# Mutating a minibinder against a Hydnum rufescens DRBM domain-containing protein

Target sequence: MSSSSTPSPAVVAARSHTRLLNNVLQSNRQDLGWKEELVEVSHKPQSIYWNVTAVVDGDPMGSGSAPKLRVAKDRAARETLILLGKIEE

Starting binder sequence: SEEAEELEEAALEEVREVLRELAREFRRRHGPGASIAEIAEFSRYRQEIFRRAREEFRAFMARQ

The target was a DRBM domain-containing protein from Hydnum rufescens UP504. The 64-residue binder laid two helices across a site formed by the target's strands, including Val41, Tyr49 and Asp59 to Met61, and a target helix carrying Glu79, Ile82, Leu83 and Leu84.

All structures and binding effects described here were computed rather than measured. Each mutant was made from the best design at that point, called the parent sequence, and compared with it.

## 1. Ala23Gln and Phe50Leu

Binder Ala23, in the first helix, grazed target Glu79, while binder Phe50, in the second, brushed target Tyr49 and Asn51. Together, Ala23Gln and Phe50Leu left a far weaker predicted binder. No reliable pose emerged, and the effects of the two mutations could not be separated.

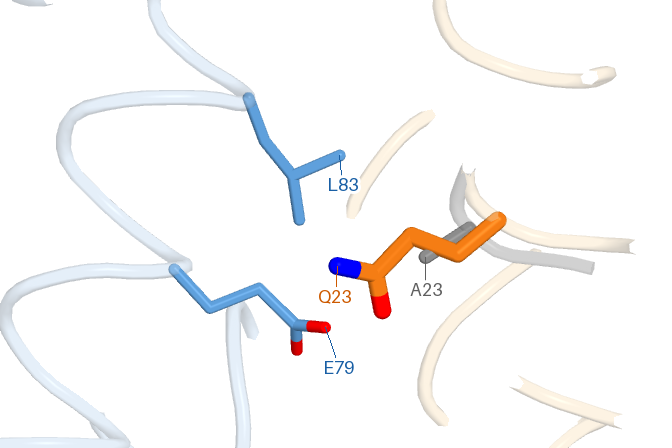
Ala23Gln laid onto the parent pose near target Glu79 and Leu83, with the old side chain gray, the new one orange and target residues blue. These views use one predicted model apiece and draw its polar contacts as dashes; the text counts only contacts that most of the models share.

## 2. Ala23Leu

Ala23Leu enlarged the small binder side chain that just reached target Glu79. The mutant was predicted to bind less readily than the parent sequence. It could not be placed on the target with confidence, so no contacts explained the decline.

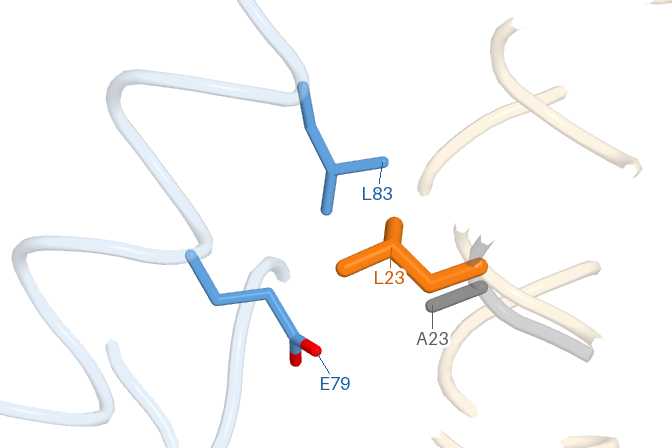
Ala23Leu beside target Glu79 and Leu83.

## 3. Leu22His

Binder Leu22, in the first helix, had no consistent target contact. Predicted affinity with Leu22His fell far below that of the parent sequence, and the pose was uncertain. A more polar ring may have disturbed the binder's own hydrophobic packing.

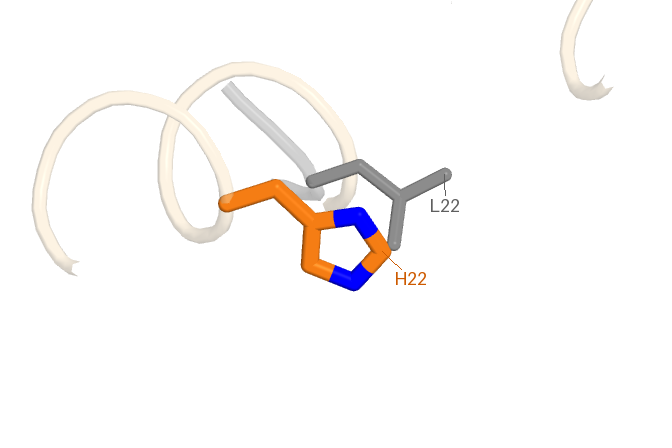
Leu22His, with no target residue close enough to be drawn.

## 4. Arg54Leu

Binder Arg54, in the second helix, hydrogen-bonded to the backbone of target Glu40. With Arg54Leu, the binder was predicted to hold the target more tightly, and this mutant became the parent sequence.

The leucine packed against target Val39 and Val41, suggesting that covering this hydrophobic strand surface was worth more than the hydrogen bond. Among other changes, binder Phe42 gained contact with target Leu83, and binder Arg44 lost its salt bridge to target Asp59.

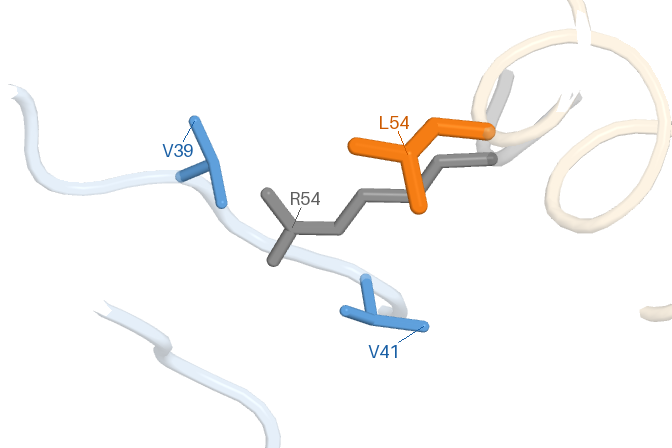
Arg54Leu beside target Val39 and Val41, with the old binder laid onto the new pose.

## 5. Arg44Tyr

Binder Arg44, in the second helix, rested against target Pro60. The modelled interaction of the Arg44Tyr mutant lost a great deal of strength against the parent sequence. Aromatic rings often pack well on proline, but no dependable pose was found and the loss went unexplained.

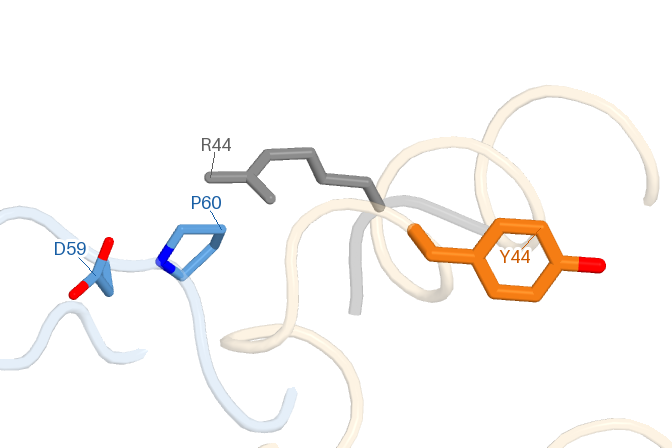
Arg44Tyr laid onto the parent pose near target Asp59 and Pro60.

## 6. Ser1Ala and Leu12Ile

Ser1, at the binder's tip, made no lasting target contact, whereas Leu12 in its first helix lay against target Val41 and Tyr49. Ser1Ala with Leu12Ile left a much weaker predicted binder, without a trustworthy pose. Isoleucine branches closer to the backbone and may have fitted poorly, though neither mutation was tested alone.

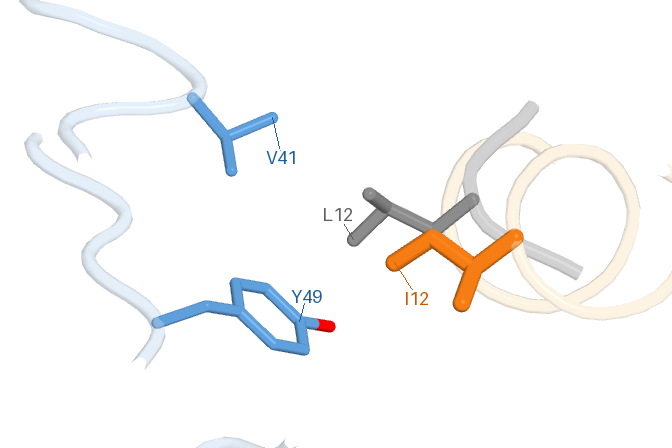
Leu12Ile beside target Val41 and Tyr49.

## 7. Arg24Lys

Binder Arg24, in the first helix, packed against target Glu89 and formed a salt bridge with it. Carrying Arg24Lys, the binder was expected to engage the target less readily. Lysine kept the packing but lost the salt bridge, so arginine's reach and broad charged group probably mattered beyond charge alone.

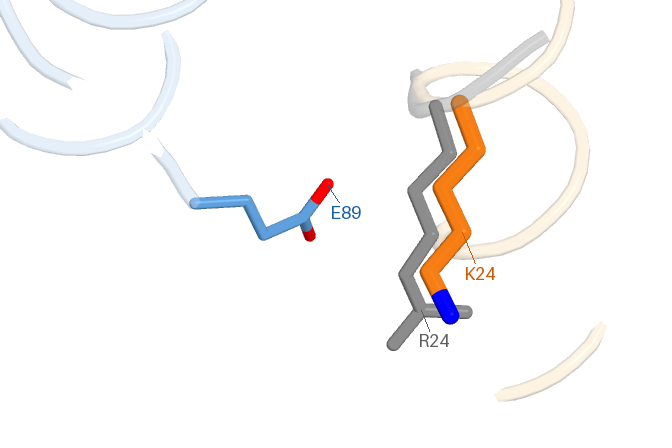
Arg24Lys beside target Glu89.

## 8. Arg46Tyr

Binder Arg46, in the second helix, lay against target Ser63 and Glu79, hydrogen-bonding to the backbone of the former and forming a salt bridge with the latter. Computed affinity with Arg46Tyr declined steeply from the parent sequence.

Tyrosine only skimmed target Ser63, and binder Arg24 stopped packing against target Glu89. A neutral ring apparently could not replace arginine as a link between the target's strand and helix.

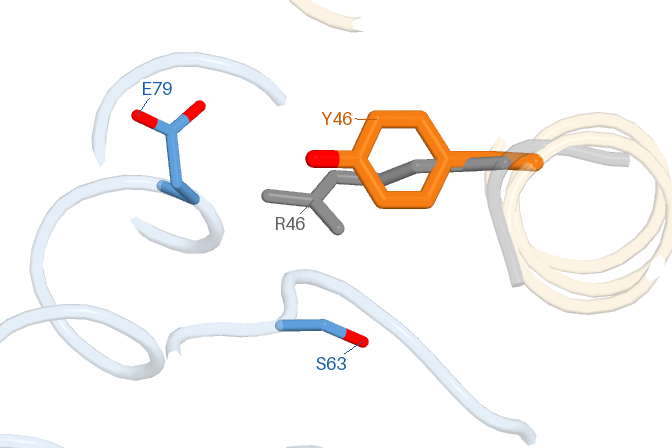
Arg46Tyr beside target Ser63 and Glu79.

## 9. Ile39Lys

Binder Ile39, in the second helix, nestled among target Met61, Leu83 and Leu84. With Ile39Lys, the binder was predicted to bind far less tightly, and its placement was unresolved. The likely cost was putting a charge into a hydrophobic patch.

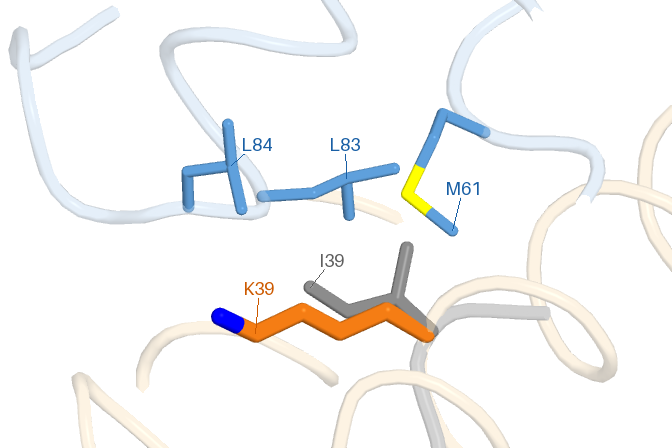
Ile39Lys laid onto the parent pose near target Met61, Leu83 and Leu84.

## 10. Ala34Val

Binder Ala34, in the loop between the helices, made glancing contact with target Leu83. The computed interaction of the Ala34Val mutant lost much of the parent sequence's strength. No pose was reliable, but a branched side chain may have crowded the turn.

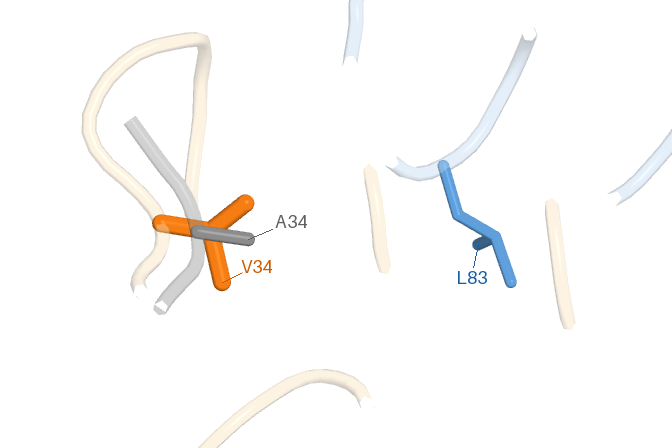
Ala34Val beside target Leu83.

## 11. Ile36Gln

Binder Ile36, early in the second helix, leaned on target Asp59 and Met61. Ile36Gln left a stronger predicted binder and was carried forward alongside Arg54Leu.

Glutamine kept the contact with target Met61 and added hydrogen bonds to target Gln30, Asp59 and the backbone of Val56. It probably suited this polar rim by satisfying groups that isoleucine could not. Salt bridges also formed from binder Glu5 to target Lys44 and from binder Arg44 to target Asp59, although binder Leu12 lost contact with target Tyr49.

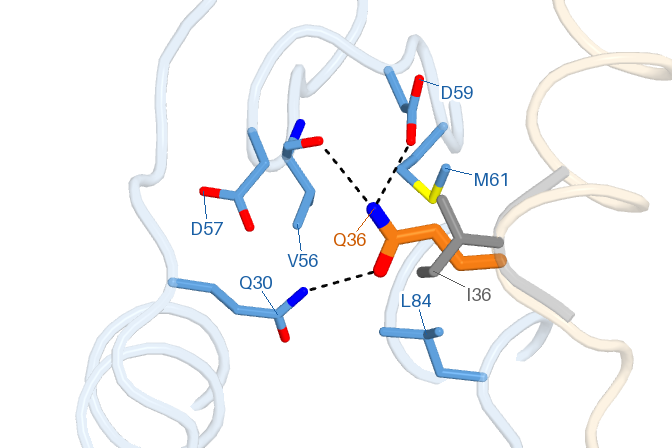
Ile36Gln among target Gln30, Val56, Asp57, Asp59, Met61 and Leu84.

## 12. Ile39Arg

Binder Ile39 still sat against target Met61, Leu83 and Leu84. Given Ile39Arg, the binder was predicted to bind far less readily and had no well-defined pose. As with lysine, a long charged side chain seemed ill suited to this nonpolar surface.

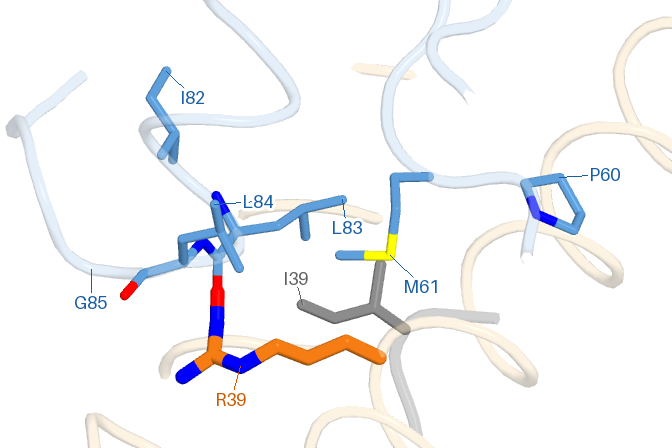
Ile39Arg among target Pro60, Met61, Ile82, Leu83, Leu84 and Gly85.

## 13. Ala11Phe

Binder Ala11, in the first helix, had no regular partner on the target. Modelled affinity with Ala11Phe declined from the parent sequence. Phenylalanine found no partner either, while binder Leu12 gained packing with target Tyr49 and binder Gln36 with target Asp59. These contacts did not explain the decline.

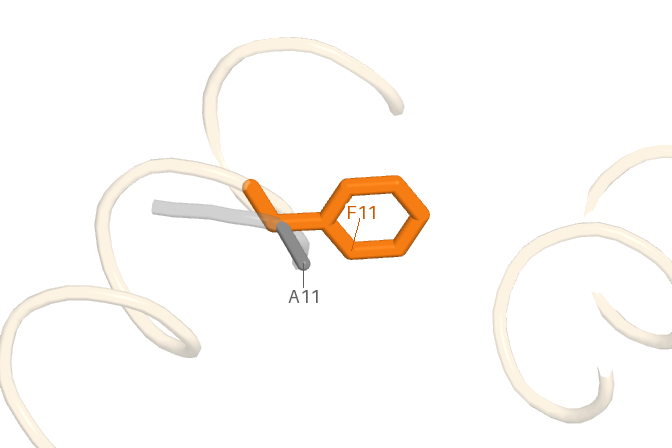
Ala11Phe, with no target residue near enough to be shown.

## 14. Arg27Glu and Ile39Leu

Binder Arg27, in the first helix, touched target Ile82 and formed a salt bridge with target Glu89, while binder Ile39 covered target Met61, Leu83 and Leu84. With Arg27Glu and Ile39Leu, predicted binding was much looser, and no convincing pose was found. The reversed charge may have repelled target Glu89, or leucine may have fitted the patch poorly; the pair could not distinguish these causes.

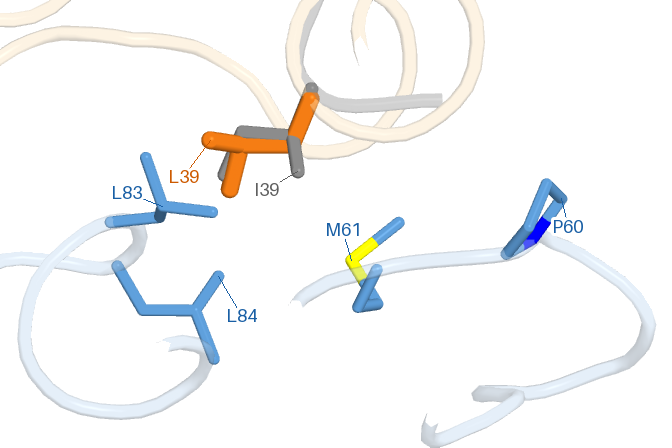
Ile39Leu laid onto the parent pose near target Pro60, Met61, Leu83 and Leu84.

## 15. Gln36Arg

Binder Gln36 hydrogen-bonded to target Gln30, Asp59 and the Val56 backbone, and touched target Met61. The predicted interaction of the Gln36Arg mutant lost strength against the parent sequence.

Arginine formed salt bridges with target Asp57 and Asp59 and still reached Met61. However, glutamine's hydrogen bonds disappeared, as did the salt bridges made by binder Glu5 and Arg44. The new charge pairs apparently did not repay those losses.

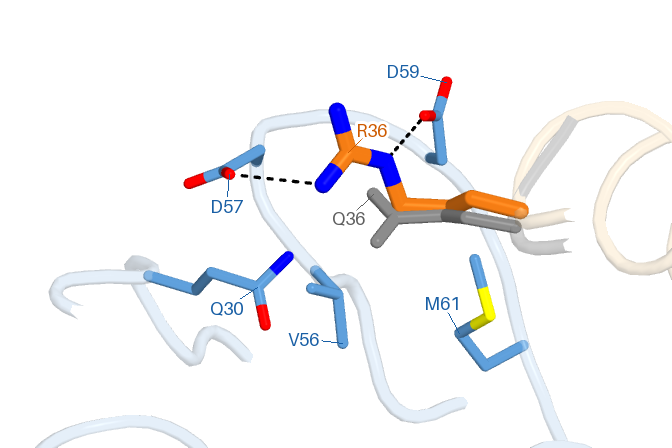
Gln36Arg among target Gln30, Val56, Asp57, Asp59 and Met61.

## 16. Gln36Tyr

Gln36Tyr replaced the same binder glutamine, with its links to target Gln30, Val56, Asp59 and Met61. It left a far weaker predicted binder that could not be reliably positioned. A rigid ring probably could not reproduce the amide's hydrogen bonds, and its bulk may explain why it fared so poorly.

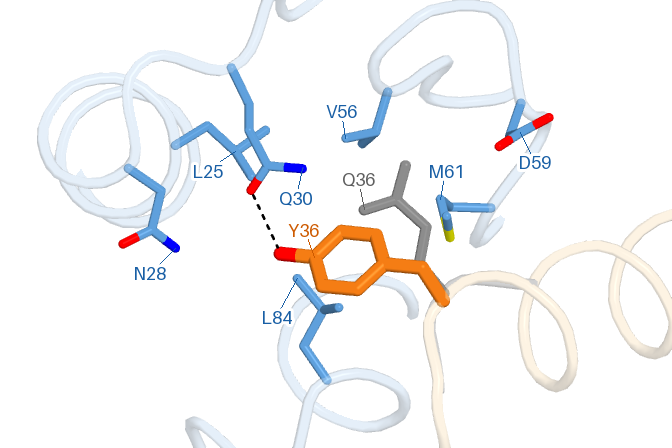
Gln36Tyr among target residues including Gln30, Val56, Asp59 and Met61.

## 17. Ala23Leu and Phe50Tyr

Binder Ala23 made only marginal contact with target Glu79, as did binder Phe50 with target Tyr49 and Asn51. Bearing Ala23Leu and Phe50Tyr, the binder was predicted to bind far more readily, and both mutations joined the parent sequence.

The pose shifted. Binder Leu23 packed against target Glu79, Ile82 and Leu83, while binder Tyr50 lay on target Asn51 and hydrogen-bonded to target Ser65. Elsewhere, gains included a salt bridge from binder Arg24 to target Glu89, and losses included the contact of binder Glu5 with target Lys44.

Ala23Leu alone had lowered the starting design's predicted affinity, so any benefit from it probably depended on the tyrosine or the mutations adopted since. Phe50Tyr was never tested alone, and neither could take sole credit.

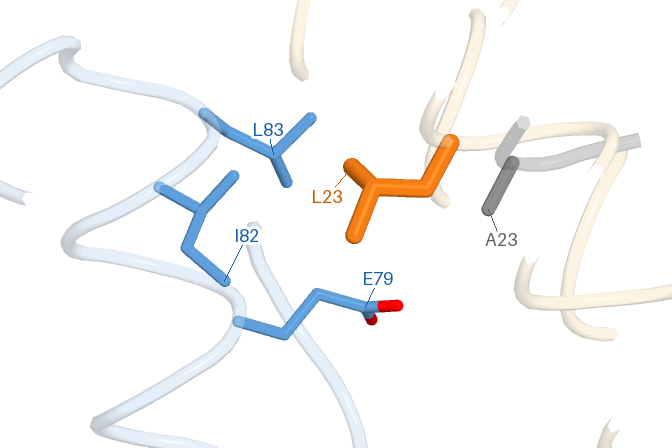
Ala23Leu beside target Glu79, Ile82 and Leu83.

## 18. Arg44Tyr

In the new parent sequence, binder Arg44 again rested on target Pro60. Predicted affinity with Arg44Tyr was about unchanged, and the mutation was not kept. Tyrosine preserved the proline contact, while binder Gln47 stopped packing against target Ser63. The contrast with mutant 5 suggested that tolerance here depended on the rest of the interface.

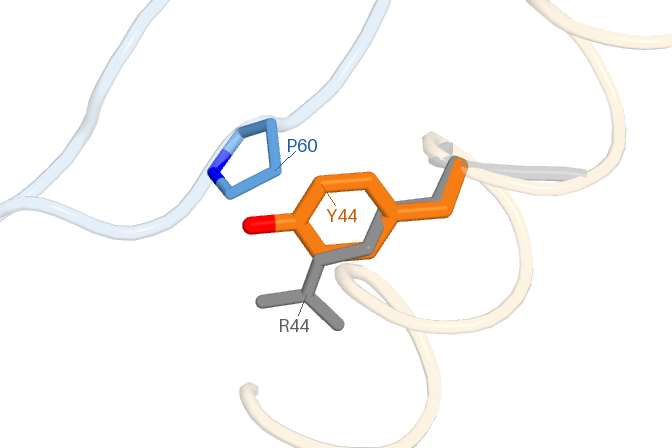
Arg44Tyr beside target Pro60.

## The best design

Mutant 17, carrying Ala23Leu, Ile36Gln, Phe50Tyr and Arg54Leu, was the best overall. Its interface was modelled with confidence, and it was predicted to bind far better than the starting design.

Final binder sequence: SEEAEELEEAALEEVREVLRELLREFRRRHGPGASQAEIAEFSRYRQEIYRRALEEFRAFMARQ

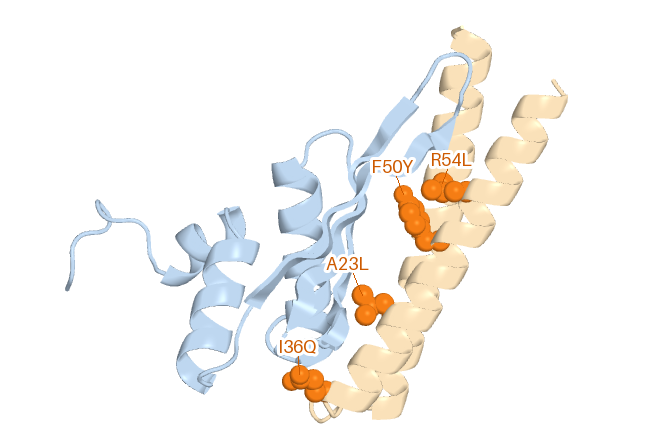
The final complex, with the target pale blue, the binder pale orange and side chains that differ from the start as orange spheres.

## What the predictions favored

The predictions favored hydrophobic cover over two target patches. Binder Leu23, Phe26, Ile39 and Phe42 gathered around target Leu83, with Ile39 also reaching target Met61 and Leu84. Binder Leu12, Leu54 and Phe57 covered target Val41, where leucine at binder position 54 outperformed arginine.

Around these patches, they favored polar groups of the right shape: glutamine at binder position 36 for target Gln30, Val56 and Asp59, arginine at 46 for target Ser63 and Glu79, and arginine at 24 for target Glu89. Binder Tyr50, which reached target Ser65, was favored in combination with Leu23.

In the binder, the predictions argued against positive charge at 39, tyrosine at 36 or 46, arginine at 36 and lysine at 24. They also disfavored phenylalanine at 11, histidine at 22 and valine at 34, so even positions with little or no target contact called for care.